A nanobody against a staphylococcal DUF1798 protein

A lysine stood out from the helical face of our target, a DUF1798 domain-containing protein from Staphylococcus. In the starting model it met the binder, a nanobody, in two ways at once, lying against a tryptophan and pairing its charge with an aspartate.

The target sequence: MTERPFQQLLADISEVESRYIAAREGQQYDFNNDIVPFVGQIDAHLTQTEQATQQFIAQRERIETLLKTLSVSCHDARTSKKQFYDQLKTIKHDIMTIMQ

The starting nanobody: QVQLVESGGGLVQAGGSLRLSCAASRSDLSIGWMGWYRQAPGKQRELVADITSGGITDYADSVKGRFTIARDNAKNTAYLQMNSLKPEDTAVYYCNAFGIGGTPELLWGQGTQVTVSS

In silico complex, binder last:
Amino acid sequence: MTERPFQQLLADISEVESRYIAAREGQQYDFNNDIVPFVGQIDAHLTQTEQATQQFIAQRERIETLLKTLSVSCHDARTSKKQFYDQLKTIKHDIMTIMQ
Amino acid sequence: QVQLVESGGGLVQAGGSLRLSCAASRSDLSIGWMGWYRQAPGKQRELVADITSGGITDYADSVKGRFTIARDNAKNTAYLQMNSLKPEDTAVYYCNAFGIGGTPELLWGQGTQVTVSS
């Protein structure tokens, strides 16, 4: 199992955070030009991680669920800061566990 | 190529303090987060603290209230202030960062021994 697909997911959570910070600072995002392409990119990157071992199936499923959610909600300034960062930290922790 | 330059470890008495530093070798790169993991003999490596470029911190429960992480984004440098050190804090501390300029890359330092004596 190579680490590259999971390193790409780490880049994705960094971009998710960047978009959320910008949204809370007043950035507006266009659904068709900004959000849909980003969500599609995240989905493609998640697909590249489907070969996770049985040892990490639960972590991969949690990453997929949370990252898909955050890839949309990061564009809305009304998304709870606490919930956003709690979920982001969970995703990061799971990725780092898999990459150990 | 970017590397992490670590400093600040050593031997200290219980109740003492240490400050770890970690700098990316290039200050002009985008770094997503910086932080430290630690590994004691016979244990898995565990997160100690990290901090995002936006200043959001994450701490292991065992260090909350005693350790403080900060970063200087202009210098791509993180600092871990470790106060009220305990013998169970004894470990090798590894600086960790995620480079997002160019090809995404997870970066690790060489490790710094921290030893807390009774």

Numbered sequentially along each chain, rather than by an antibody scheme, that lysine was the target's K92, and its partners were the binder's W33 and D50. Around them, the binder's CDR2 reached the target's E17, Y85 and K89, while CDR3 lay across its Q7, L10, A11, S14, M96 and M99. Every structure and every shift in binding described here was predicted, and none was measured. Each step began from the best design so far, which we will call the parent.

Step 1. G99R left predicted binding essentially unchanged. Neither the glycine nor the arginine at this CDR3 position had a lasting contact with the target, so the new charge found no partner there. Nearby, the binder's I100 let go of target S14, and its L106 of target Q7 and M99, at no evident cost. The parent stayed.

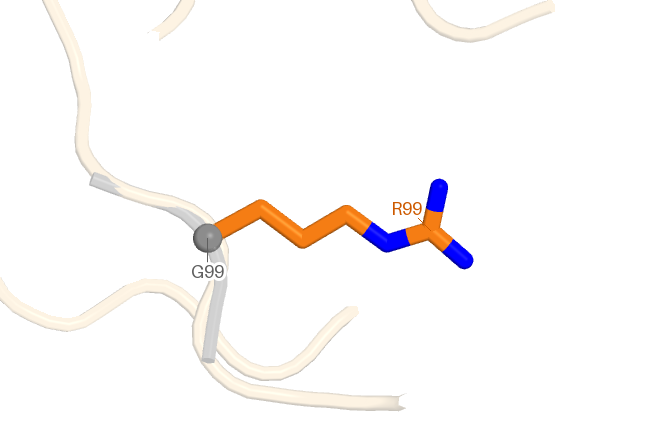
G99R is shown with the old side chain gray and the new one orange; target residues, blue in the close-ups, are too distant to appear here. Each close-up shows one of several predicted models, with close polar atoms joined by dashes; some don't hold up in repeat predictions, and the text doesn't count them.

Step 2. W33E+T52K+P104N scored far below the parent and was dropped. In CDR1, glutamate formed a salt bridge with target K92 but gave up the tryptophan's packing against L10 and K92. In CDR2, threonine had hydrogen-bonded to target E17, which the lysine only grazed. In CDR3, asparagine kept the proline's contact with target A11 and added a backbone hydrogen bond to Q7. The whole binder shifted, reaching target Q100 but losing contacts with Y85, K89 and S14. Complementary charges were apparently a poor trade for a close fit, although no single change could be blamed.

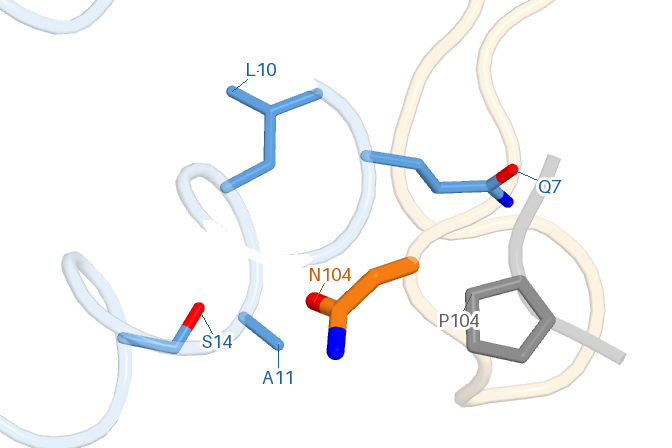
P104N is shown near target Q7, L10, A11 and S14, with the old binder laid onto the new pose.

Step 3. With N96F, the modelled interface deteriorated. The binder's asparagine, at the base of CDR3, had just brushed the target's M96, and phenylalanine found no stable contact at all. The binder's D50 and D58 engaged target K92 more, but its L106 lost a backbone hydrogen bond to target Q7. The bulky ring may have disturbed the loop, and it was not kept.

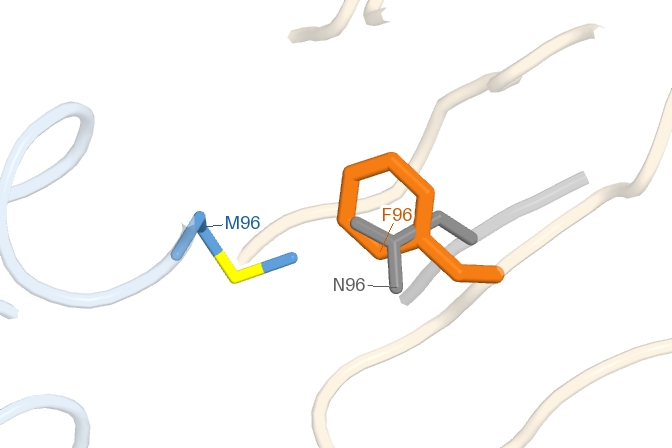
The binder's N96F is shown beside the target's M96.

Step 4. I56Y+F98M+L106Y came out about level with the parent in the prediction. In CDR2, Y56 rested on target Y85 as isoleucine had. In CDR3, M98 held target L10 and A11 but not Q7, while Y106 traded the backbone hydrogen bond to target Q7 for packing on Q7 and L10. Elsewhere, a hydrogen bond to target E17 appeared and one to K89 vanished. Gains and losses seemed to cancel, and the parent stood.

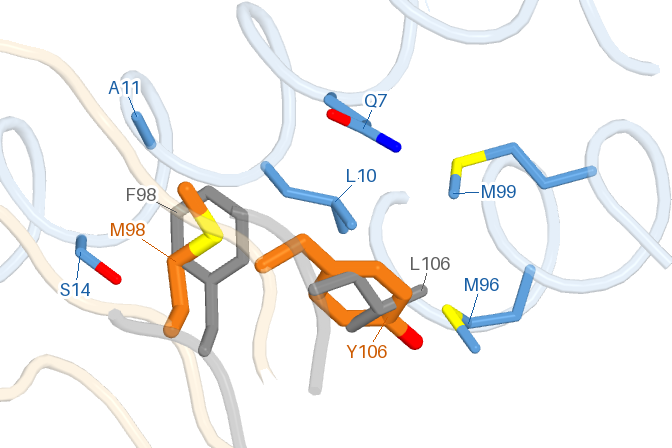
L106Y and F98M are shown among target Q7, L10, A11, S14, M96 and M99.

Step 5. After G32H+W33F+F98V, predicted binding was much the same, and none of the three was retained. In CDR1, histidine leaned on target S14, which glycine had scarcely reached, and F33 kept target K92 while exchanging L10 for I13. The smaller V98 held only target L10, but the binder's I100 and P104 picked up target A11, Q7 and Q8. Its CDR3 neighbours may thus have covered for the missing ring.

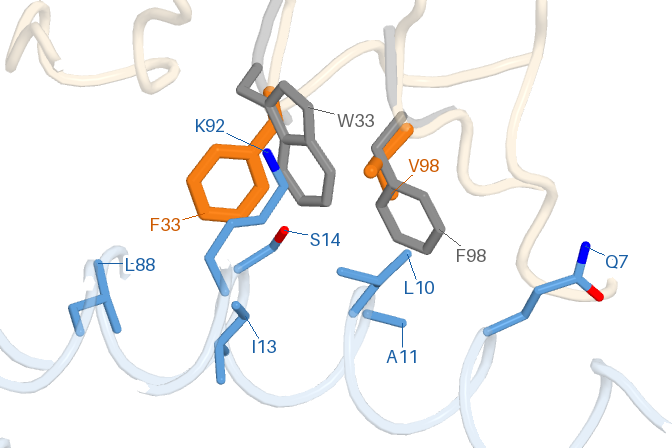
W33F and F98V are shown with target Q7, L10, A11, I13, S14, L88 and K92.

Step 6. I56V scored about even with the parent, which remained in place. Valine is one carbon smaller than isoleucine, yet it sat against target Y85 just the same. That extra carbon seemed to contribute little.

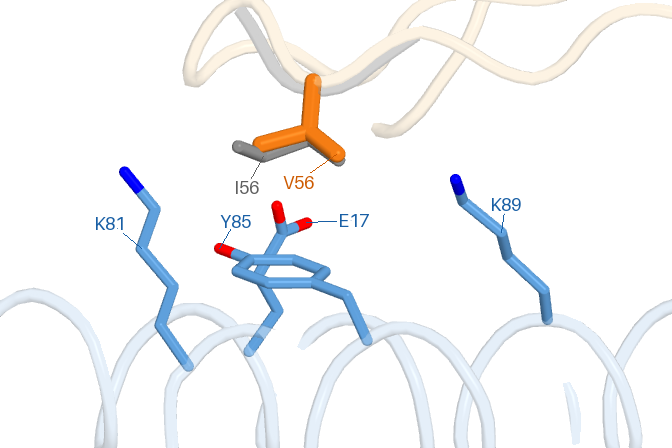
I56V is shown with target E17, K81, Y85 and K89.

Step 7. G54L+P104G+L106S was far inferior by the score and was discarded. In the parent, G54 in CDR2 had skimmed target E17 and I21, P104 had rested on target A11, and L106 had engaged target Q7, M96 and M99. The variant could not be placed reliably, so there were no new contacts to read. Leucine may have crowded the CDR2 turn, or glycine and serine may have left CDR3 too loose.

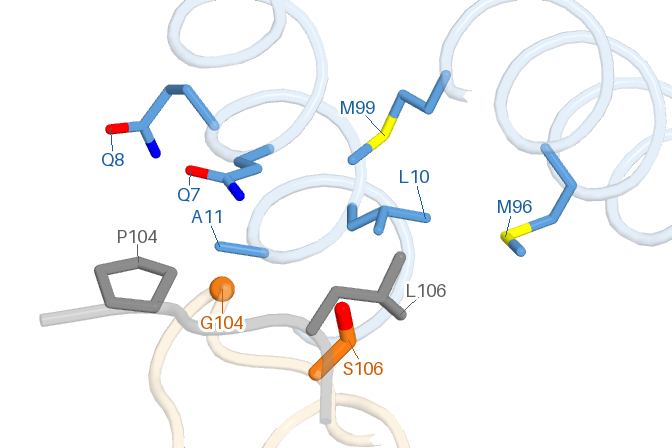
L106S and P104G are shown with target Q7, Q8, L10, A11, M96 and M99.

Step 8. G32N+I56T+L106G sharply reduced predicted binding and was also set aside. The binder's G32 had lain at the edge of target S14, its I56 on target Y85, and its L106 on the target's M96 and M99. Afterwards the model settled on no trustworthy arrangement. Stripping the side chain from 106 and making 56 more polar could both have cost nonpolar contact, but their effects could not be separated from that of G32N.

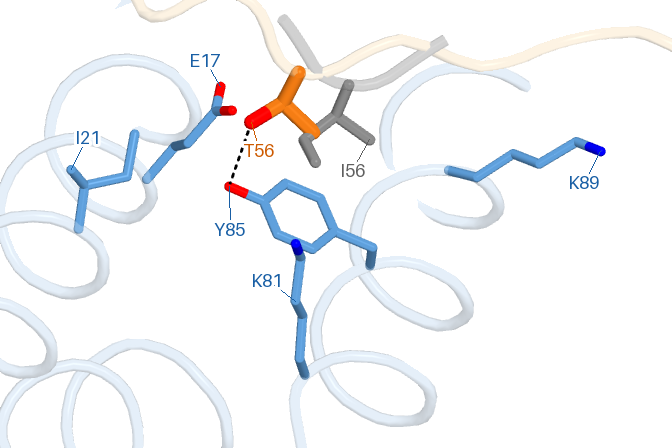
I56T is shown with target E17, I21, K81, Y85 and K89.

Step 9. S53A+I56V+L106N came out ahead in the prediction and became the parent. In CDR2, serine had made no lasting contact, whereas A53 just reached target E17, and the neighbouring G54 gained a backbone hydrogen bond to that glutamate. V56 stayed on target Y85. N106 lay against target L10, giving up the leucine's contacts with Q7, M96 and M99. Since I56V alone had been neutral, the gain probably involved one or both of the other changes, perhaps through a closer fit around E17.

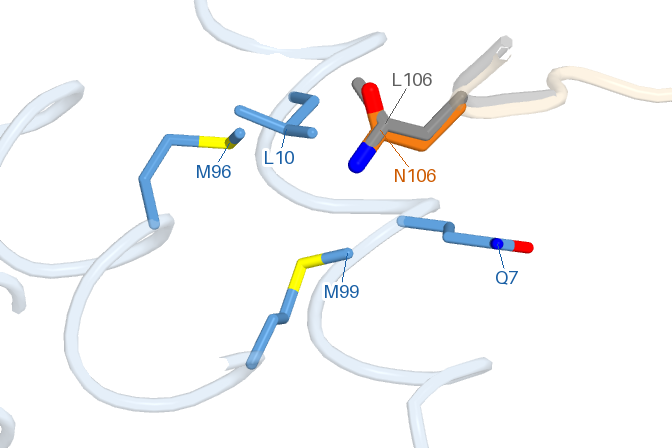
L106N is shown with target Q7, L10, M96 and M99.

Step 10. F98Y scored below its parent and was not carried forward. The binder's phenylalanine had covered target L10 and A11, and tyrosine kept only L10. Further along CDR3, I100 lost target S14, and P104 moved from target A11 to Q7. The added hydroxyl was plausibly a poor match for this nonpolar patch, and a new salt bridge from the binder's D58 to target K92 did not make up the difference.

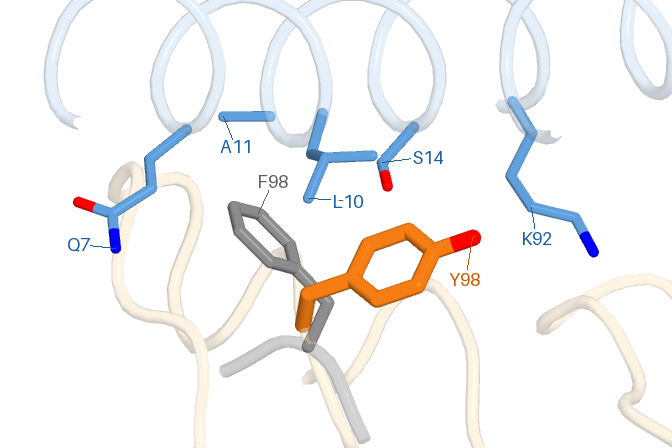
F98Y is shown with target Q7, L10, A11, S14 and K92.

Step 11. T52R fell far behind in the prediction, so the threonine stayed. It had both packed against target E17 and hydrogen-bonded to it, while the arginine variant had no dependable placement. An arginine beside a glutamate sounds attractive, but lysine here had also been part of a large loss in step 2. The likeliest reading was that the space suited a short side chain and could not house a long cation.

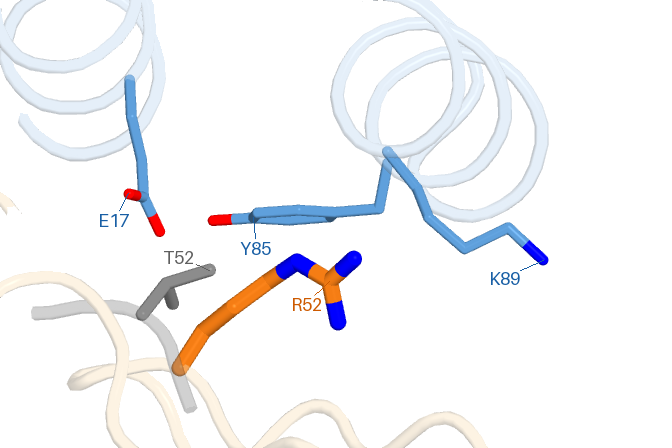
T52R is shown with target E17, Y85 and K89.

Step 12. T57P improved predicted binding and was carried forward. In this background, neither threonine nor proline at this CDR2 position held on to the target. The differences lay elsewhere: the binder's A53 gained a backbone hydrogen bond to target E17, and its W33 lost target I13. Proline restricts the backbone, so it may have steadied the loop in a shape that faced the glutamate.

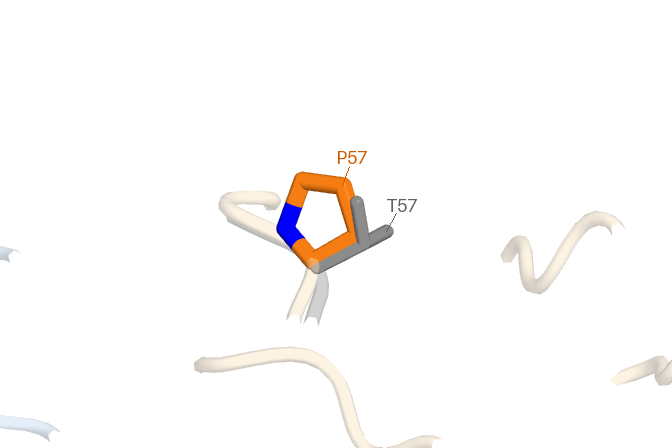
T57P is shown with no target residue near enough to be drawn.

Step 13. F98I was superior by the score and gave us a new parent. The ring had spanned target Q7, L10 and A11, whereas isoleucine touched only L10. Around it, the binder's I100 gained target A11, and its W33 left target L10 and gained I13 and L88. A compact, branched side chain may have let its neighbours settle better. Methionine and valine had brought no gain here, but both had come with other changes and on an earlier parent.

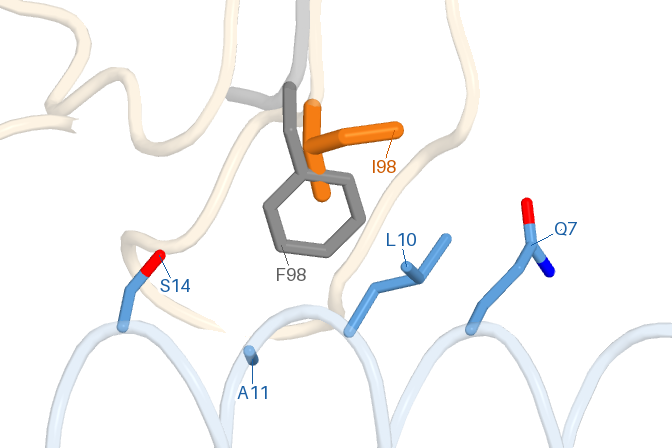
F98I is shown with target Q7, L10, A11 and S14.

Step 14. With W33F, the modelled interface neither improved nor deteriorated appreciably, and tryptophan was retained. It had lain against target I13, L88, K89 and K92, while phenylalanine reached just I13 and K92. As step 5 had suggested, a smaller aromatic ring over those residues seemed to be enough.

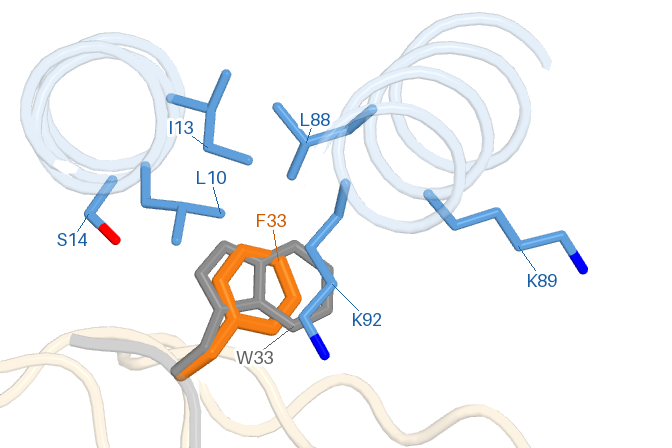
W33F is shown with target L10, I13, S14, L88, K89 and K92.

Step 15. A53K scored roughly level with the parent and did not replace it. Lysine preserved the backbone hydrogen bond to target E17 and added packing on S14, but formed no salt bridge. What this binder position offered the glutamate appeared to be mainly its backbone.

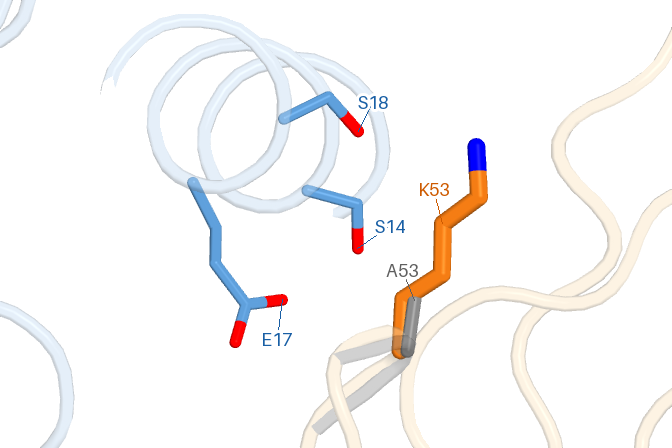
A53K is shown with target S14, E17 and S18.

Step 16. Predicted binding was reduced by A53S+I100T+P104V, and the parent was kept. S53 still hydrogen-bonded to target E17, though no longer through the backbone. T100 touched target A11 as isoleucine had. V104 kept the proline's contacts with target Q7, Q8 and A11 and gained a backbone hydrogen bond to Q7, while the binder's N106 lost its own. Such similar contacts did not explain the drop, though a more polar or more flexible CDR3 might have contributed.

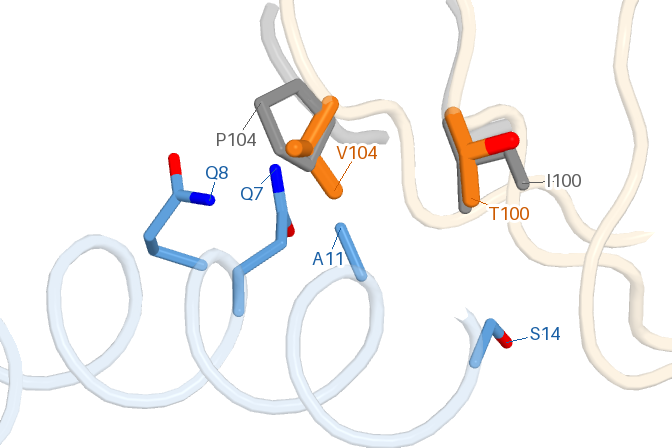
P104V and I100T are shown with target Q7, Q8, A11 and S14.

The best design overall was therefore the one from step 13, carrying S53A+I56V+T57P+F98I+L106N. It scored far above the starting nanobody, and its interface was predicted with confidence.

The final sequence: QVQLVESGGGLVQAGGSLRLSCAASRSDLSIGWMGWYRQAPGKQRELVADITAGGVPDYADSVKGRFTIARDNAKNTAYLQMNSLKPEDTAVYYCNAIGIGGTPENLWGQGTQVTVSS

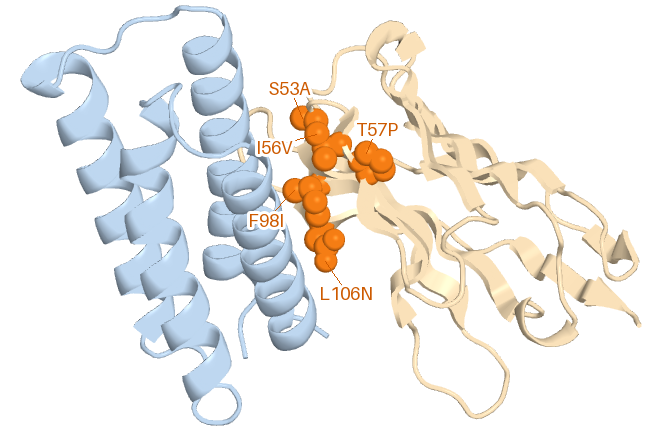
The whole final complex is shown with the target pale blue, the binder pale orange and the side chains that differ from the start as orange spheres.

So what did this target want from a binder? At its E17, the predictions favored a close ring of hydrogen bonds from CDR2, supplied by a short threonine at 52 and the backbone at 53 and 54, with proline at 57 probably supporting the loop. At its K92, they favored an aromatic ring at binder position 33, either tryptophan or phenylalanine. The binder's D50 and D58 formed salt bridges with target K92 and K89, and its framework Y37 and W108 covered target M96, although none of those binder positions was varied. Against target Y85, valine at 56 sufficed.

In CDR3, the predictions favored isoleucine at 98 on target L10, with I100 and P104 over target A11. Position 106 did not have to be hydrophobic, since asparagine there ended up against target Q7 and M99, with a backbone hydrogen bond to Q7. They argued against a long positive side chain at binder position 52, phenylalanine at 96 and tyrosine at 98. Less certainly, because those changes came only in groups, they also argued against replacing the binder's G54 or P104, or shrinking its residue 106 to serine or glycine.